# Mutational analysis of a minibinder against a pentapeptide repeat protein

The binding site on this pentapeptide repeat-containing protein from Anaerolineae poses a problem of mixed chemistry. Its loops present a nonpolar patch rich in methionine and glycine, together with charged arginine, lysine and glutamate side chains. A binder must cover the patch while leaving those charges paired or solvated.

Target sequence: MSQKVSREQVEKVVTSAYPKRPQLNGADLSGLDLTGMNLMGADLVEANLSGANLSEVMLGGADLRRANLRGAILTGAGLVKADLRGADLKETDLSETMLRSAKYNGTTIWPDGFDPASAGAVFED

Starting binder, 63 residues: SREQRLYEILFPDLKERAIAAGLIDKFDAIVDDYKKEFGNSKDVDKQFELISKAIDLVDNSDN

Structure prediction before any mutation:
């Protein structure tokens, strides 16, 4: 999906896929208010989530490889075992974000001063 | 804790996904193994082991 989508369209993708993985790879979700959504296991490879409000979102097991998360709000979000290899998290708010066993690599970009290993994330080339 | 609360929310969701994928026997085996080793422990490190295996089970059903 290359065109801009709405929260309502994201909700429909999620409910239509459940209990399988929502397919949102390449989607333009920039600036959306996605607070509290259940995006467990979602395919978000190369999705644009820049500036999105992802507070309290459930992203456990989500595939976020090479996703653009620049400037997103991830306060309280659950990213347990998410795949963040190549993702851009510059300028994100990661306050209280749960990153245990999330994967990252040398191309993952973190906010200044953030230590992913201290948050429980695992480096995986 | 926030992490413990997250796991309490994720557990029933992962069970529902396992049921829908026809994997309830494997999901129950994961839970039984947890009880055998840790009982009803609410320790966040042990609960993570349970949640991690459940995520792996459900994730492999779509691949």
């Amino acid at each position: 999906m290359s065109q801009k989508v709405s929260r309502e369209q994201v909700e429909k993708v999620v409910t239509s896929a459940y209990p399988k993985r929502p397919q949102l790879n390449g989607a333009d979700l920039s600036g959306l208010d996605l607070t509290g959504m259940n995006l467990m296991g979602a395919d978000l490879v190369e999705a644009n989530l820049s500036g999105a409000n992802l507070s309290e979102v459930m992203l456990g097991g989500a595939d976020l490889r090479r996703a653009n998360l620049r400037g997103a709000i991830l306060t309280g979000a659950g990213l347990v075992k998410a795949d963040l290899r190549g993702a851009d998290l510059k300028e994100t708010d990661l306050s209280e974000t749960m990153l245990r066993s999330a994967k990252y690599n040398g191309t993952t970009i973190w906010p200044d001063g953030f230590d992913p290993a201290s948050a429980g994330a695992v480096f995986e080339d | 804790s926030r992490e413990q609360r997250l796991y309490e929310i994720l557990f029933p969701d992962l069970k529902e996904r396992a049921i829908a994928a026809g994997l309830i026997d494997k999901f129950d085996a994961i839970v039984d193994d947890y009880k055998k080793e840790f009982g009803n422990s609410k320790d966040v490190d042990k609960q993570f082991e349970l949640i991690s295996k459940a995520i792996d089970l459900v994730d492999n059903s779509d691949n």

All structures and outcomes here reflect a computational view of the interface, not laboratory measurements. Each mutant is made from, and compared with, the best design so far, termed the parent.

## Leu6Ser

Carrying Leu6Ser, the binder is predicted to attach less firmly. Leu6, in helix 1, rests against target Gly78 and Met98, whereas serine reaches only Met98. So short a side chain may cover this surface poorly. The parent is retained.

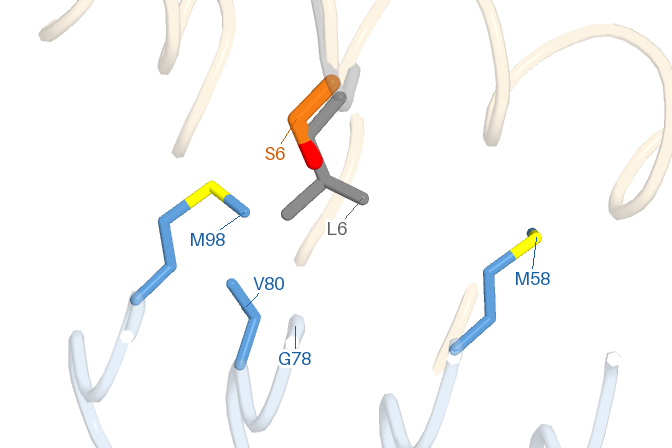
Leu6Ser, with the old side chain in gray, the new one in orange, and target Met58, Gly78, Val80 and Met98 in blue. Throughout, dashed lines are the polar contacts of just the one model drawn; a bond that most other predictions lack is treated as absent in the text.

## Leu14Ile

In the Leu14Ile mutant, modelled binding is weaker than in the parent. Both isomers contact target Met40 from helix 1, and binder Glu3 and Leu10 even gain contacts with target Met98 and Met58, respectively. The contacts do not explain the decline, although β-branched isoleucine may suit the helix less well. Leu14 stays.

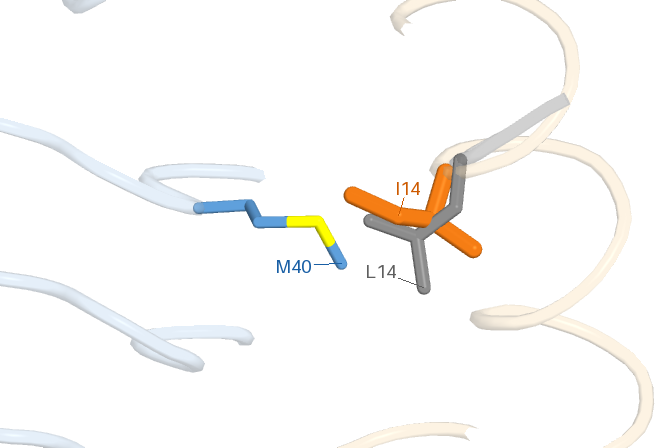
Leu14Ile beside target Met40.

## Leu10Met and Asp56Asn

With Leu10Met and Asp56Asn, predicted binding deteriorates. Position 10 in helix 1 still meets target Met40, but neutral Asn56 in helix 3 touches target Lys81 without the former salt bridge. Binder Glu3 and Phe48 also shift from target Arg100 to Met98. Lost charge pairing is a plausible cause, though the two mutations cannot be separated. Neither is kept.

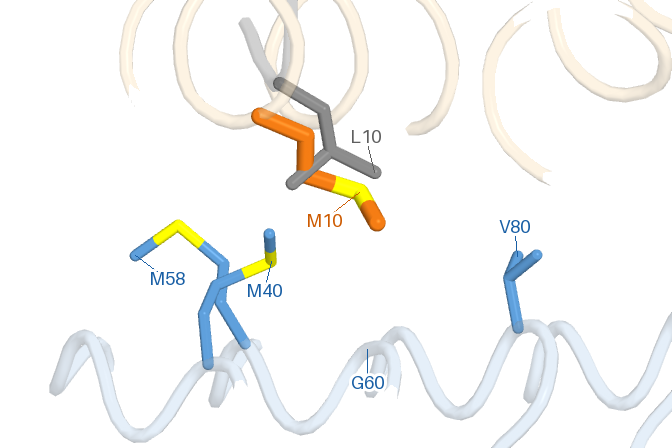
Leu10Met with target Met40, Met58, Gly60 and Val80.

## Arg17Leu

The Arg17Leu form is expected to grip the target far less tightly. Arg17, in helix 1, lies against target Tyr18 and Pro19 and hydrogen-bonds to the Pro19 backbone. Leucine has neither the reach nor the side-chain donors of arginine, which may be why the mutant cannot be placed reliably on the target. Arg17 is retained.

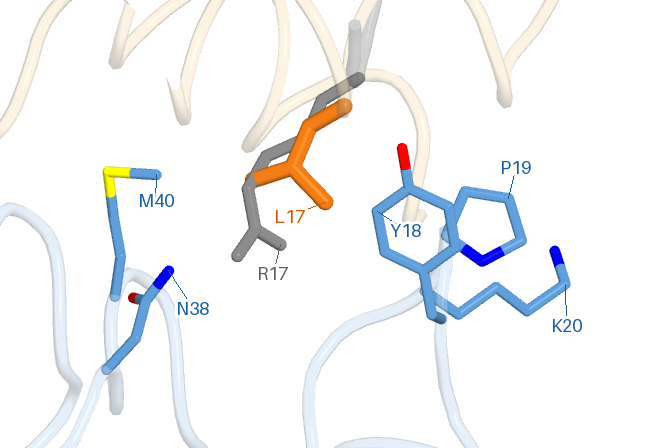
Arg17Leu with target Tyr18, Pro19, Lys20, Asn38 and Met40.

## Leu6Met and Ile55Arg

Carrying Leu6Met and Ile55Arg, the binder is predicted to attach much less firmly. In the parent, Leu6 covers target Gly78 and Met98, while Ile55 in helix 3 leans on target Lys81. Arginine beside that lysine could be repulsive, but the mutant has no dependable binding geometry, and either mutation may be responsible. Both are discarded.

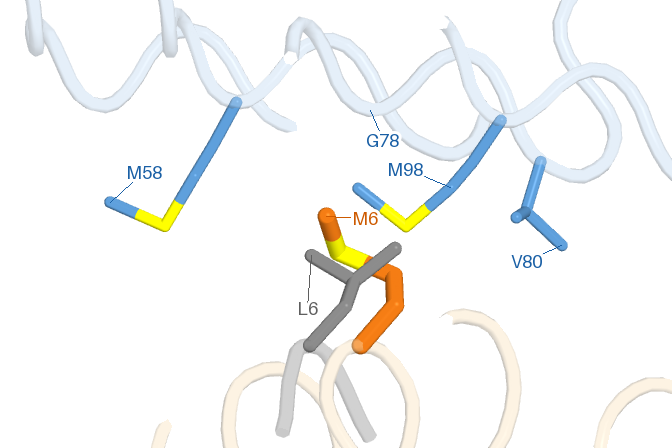
Leu6Met with target Met58, Gly78, Val80 and Met98.

## Arg17Pro and Phe48Tyr

In the mutant combining Arg17Pro and Phe48Tyr, computed binding is far weaker, and no well-defined complex emerges. Proline removes the side chain that engages target Tyr18 and Pro19 and may distort helix 1. Tyrosine adds a hydroxyl to a helix 3 ring that sits against target Val80, Arg100 and Ser101 in the parent. Their separate effects are unresolved, and the parent stands.

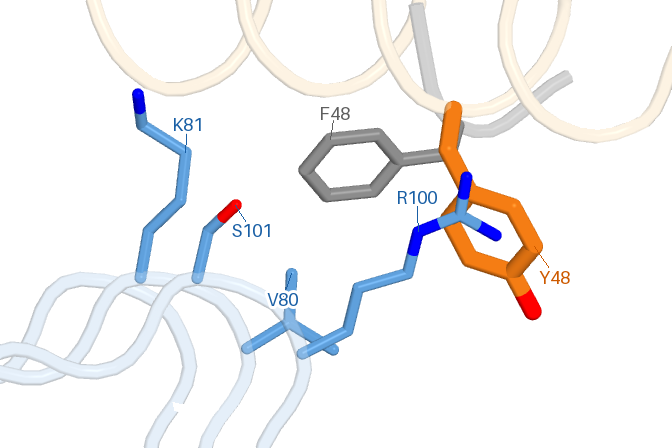
Phe48Tyr, superimposed on the parent's pose, with target Val80, Lys81, Arg100 and Ser101.

## Glu3Asp and Glu16Met

With Glu3Asp and Glu16Met, both in helix 1, predicted binding deteriorates sharply. In the parent, Glu3 forms a salt bridge with target Arg100, and Glu16 only grazes target Tyr18. Aspartate may be too short for that bridge, while methionine removes a peripheral charge. The mutant's placement is too uncertain to distinguish these effects, and neither mutation is kept.

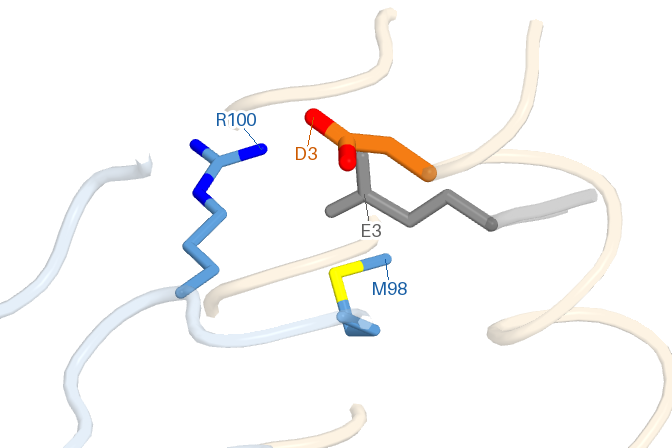
Glu3Asp with target Met98 and Arg100.

## Leu6Glu and Ile9Arg

The form bearing Leu6Glu and Ile9Arg is predicted to grip the target more tightly. Both helix 1 positions nevertheless lose packing: Glu6 keeps target Met98 but not Gly78, and Arg9 merely brushes target Met58, against which isoleucine rests.

The gains lie farther along the helix, where binder Asp13 meets target Tyr18 and Met40, and binder Arg17 hydrogen-bonds to the backbone of target Lys20. The pair may allow the helix to seat more favorably, although neither mutation can be credited alone. This mutant becomes the parent.

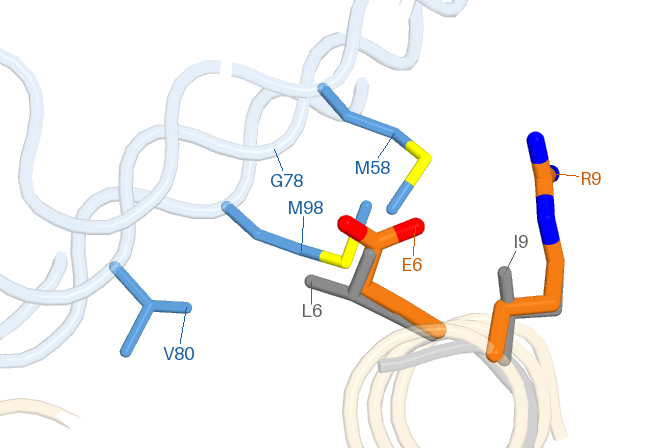
Leu6Glu and Ile9Arg with target Met58, Gly78, Val80 and Met98.

## Val44Leu

Carrying Val44Leu, the binder is expected to attach more firmly. Val44, in helix 3, makes marginal contact with target Arg100, and leucine has no persistent partner, so the benefit appears indirect, perhaps through leucine's greater helix propensity.

Elsewhere, binder Arg9 gains a hydrogen bond to the backbone of target Val57, and binder Glu3 and Leu10 reach target Met98 and Val80, respectively. Binder Asp13 releases target Tyr18 and Met40. Leu44 is carried forward.

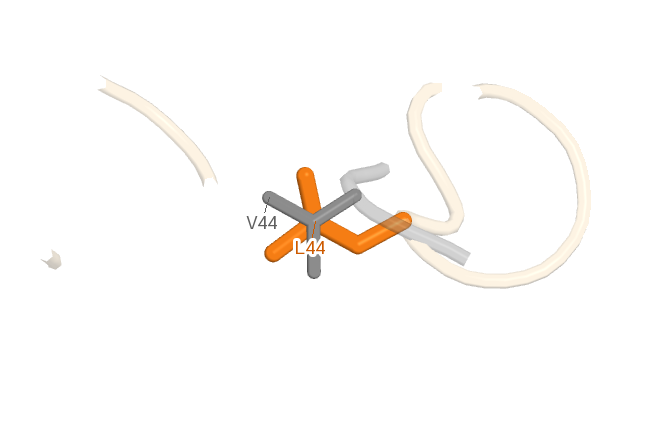
Val44Leu, with no target residue near enough to be drawn.

## Glu6Trp and Leu10Phe

In the mutant combining Glu6Trp and Leu10Phe, modelled binding is far weaker. Trp6 spreads beyond target Met98 to Glu56–Met58 and Gly76–Gly78, hydrogen-bonding to the Gly76 backbone. Phe10 adds target Met58 and Gly78 to the existing Met40 and Val80 contacts. However, binder Arg9 and Arg17 lose their respective hydrogen bonds to target Val57 and Asn38, suggesting that the added bulk displaces helix 1. Both mutations are discarded.

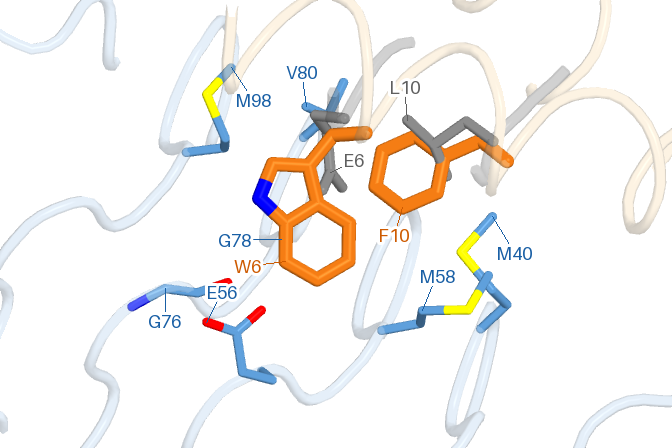
Glu6Trp and Leu10Phe with target Met40, Glu56, Met58, Gly76, Gly78, Val80 and Met98.

## Glu16Gln and Ile51Leu

With Glu16Gln and Ile51Leu, computed binding deteriorates greatly. Gln16 skims target Tyr18 as glutamate does, while position 51 in helix 3 loses its faint contact with target Val80. The salt bridge from binder Glu3 to target Arg100 also disappears, but these changes do not readily account for so large an effect. The parent is retained.

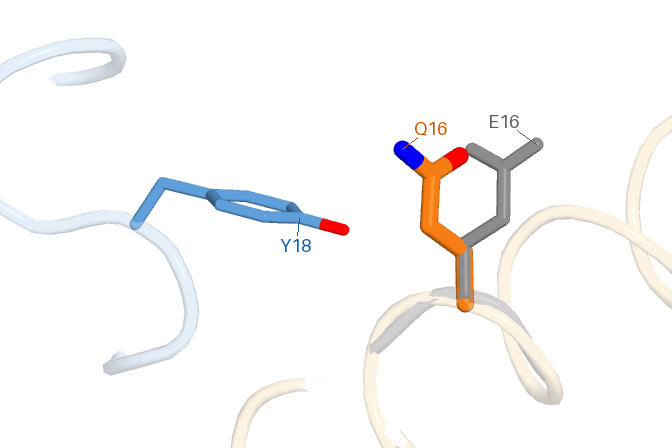
Glu16Gln beside target Tyr18.

## Glu6Leu

The Glu6Leu form is predicted to grip the target less tightly. Restoring the original leucine adds target Met58 and Gly78 to the Met98 contact. Among other rearrangements, however, binder Arg9 loses its hydrogen bond to target Val57, and binder Leu10 leaves target Val80. Glutamate is thus preferred in this background, possibly because it helps orient Arg9 one helical turn away. Glu6 stays.

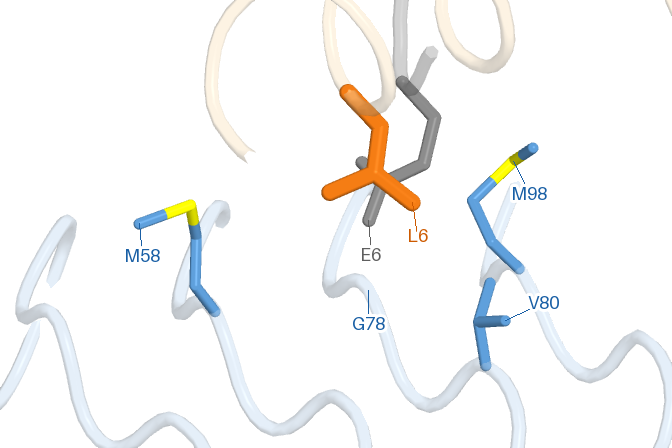
Glu6Leu with target Met58, Gly78, Val80 and Met98.

## Asp56Trp

Carrying Asp56Trp, the binder is expected to attach far less firmly. Tryptophan forfeits the salt bridge to target Lys81 and finds no stable contact in return, while helix 1 loses interactions with target Val57, Val80 and Met98. Together with the earlier mutant containing Asn56, this suggests that the negative charge matters. Asp56 is retained.

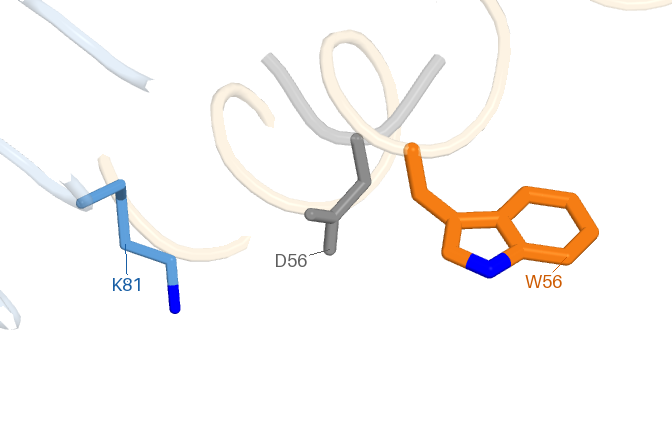
Asp56Trp beside target Lys81.

## Glu16Tyr

In the Glu16Tyr mutant, predicted binding is far weaker. Either side chain scarcely reaches target Tyr18, and the only contact lost is between binder Arg17 and target Met40, leaving the size of the decline unexplained. Every replacement of Glu16 tried removes its charge, which may support the binder's fold or its attraction to basic target residues. The parent stands.

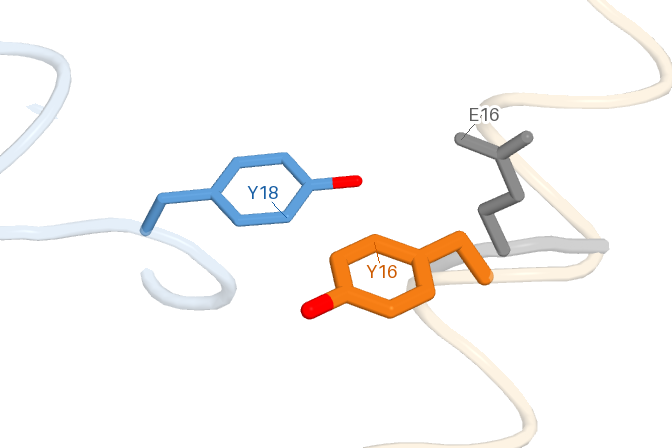
Glu16Tyr beside target Tyr18.

## Asp59Phe

With Asp59Phe, modelled binding improves relative to the parent. Asp59, late in helix 3, forms a salt bridge with target Arg21. Phenylalanine instead lies against target Arg21, Met40 and Gly41, and its backbone hydrogen-bonds to Arg21. Binder Tyr7 and Arg17 also gain hydrogen bonds to target Arg100 and the Pro19 backbone, respectively. Covering nonpolar surface while still engaging the arginine probably outweighs the lost ion pair. Phe59 is carried forward.

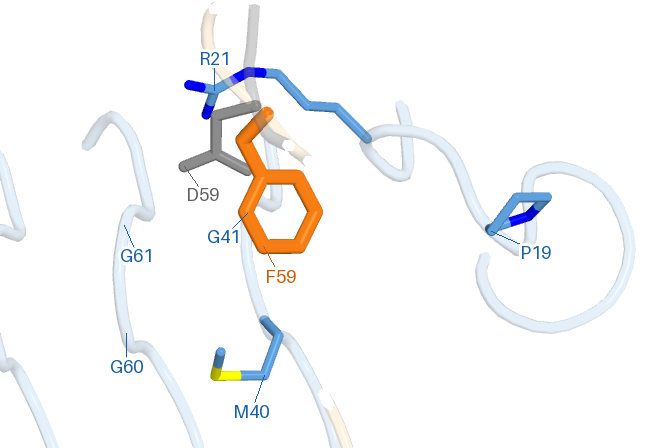
Asp59Phe with target Pro19, Arg21, Met40, Gly41, Gly60 and Gly61.

## Ile55Trp

The Ile55Trp form is predicted to grip the target far less tightly. Isoleucine touches only target Lys81, whereas tryptophan also covers Met40, Gly41, Gly60 and Gly61. Yet binder Tyr7 and the Leu44 backbone lose hydrogen bonds to target Arg100, as does binder Arg9 to target Val57. The indole may act as a wedge against the glycine-rich surface. Ile55 is retained.

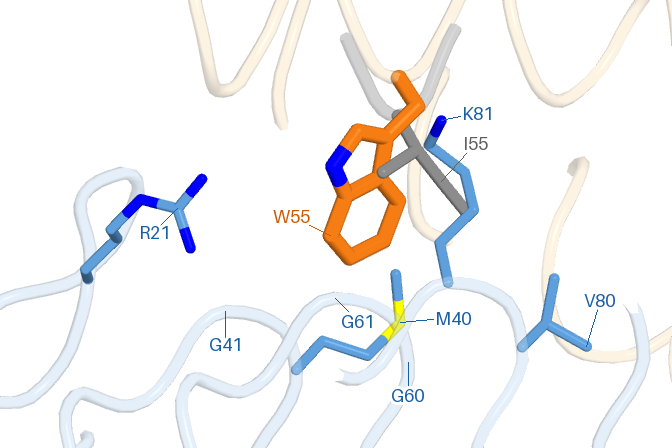
Ile55Trp with target Arg21, Met40, Gly41, Gly60, Gly61, Val80 and Lys81.

## The combined design: Leu6Glu, Ile9Arg, Val44Leu and Asp59Phe

The best design overall carries these four mutations. Its interface is modelled with confidence, and its predicted binding is far stronger than that of the starting binder.

Final sequence: SREQREYERLFPDLKERAIAAGLIDKFDAIVDDYKKEFGNSKDLDKQFELISKAIDLVFNSDN

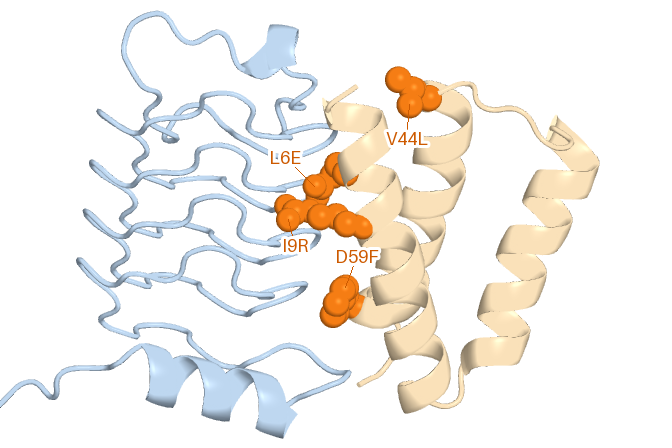
The final complex, with the target in pale blue, the binder in pale orange, and side chains that differ from the start as orange spheres.

## What this target wants from a binder

The predictions favor moderate nonpolar packing supported by specific polar contacts. On binder helix 1, Leu10 and Leu14 cover target Met40, and position 6 does best with glutamate when arginine occupies position 9. Long hydrogen-bond donors suit the loops: binder Arg9 reaches the backbone of target Glu56 and Val57, and binder Arg17 reaches target Asn38 and the Pro19 backbone.

On helix 3, the favored design places Phe48 against target Val80 and Arg100, Ile55 against target Lys81, and Phe59 against target Arg21, Met40 and Gly41. Binder carboxylates pair with the basic groups, Glu3 and Asp45 with target Arg100 and Asp56 with target Lys81. Binder Glu16 and Leu44 are also preferred, despite little side-chain contact.

The predictions disfavor replacing binder Arg17, removing the charge at positions 16 or 56, and placing serine at 6 or isoleucine at 14. They also disfavor large aromatics at 55, or at 6 and 10 together, where broader local contact comes with the loss of hydrogen bonds elsewhere.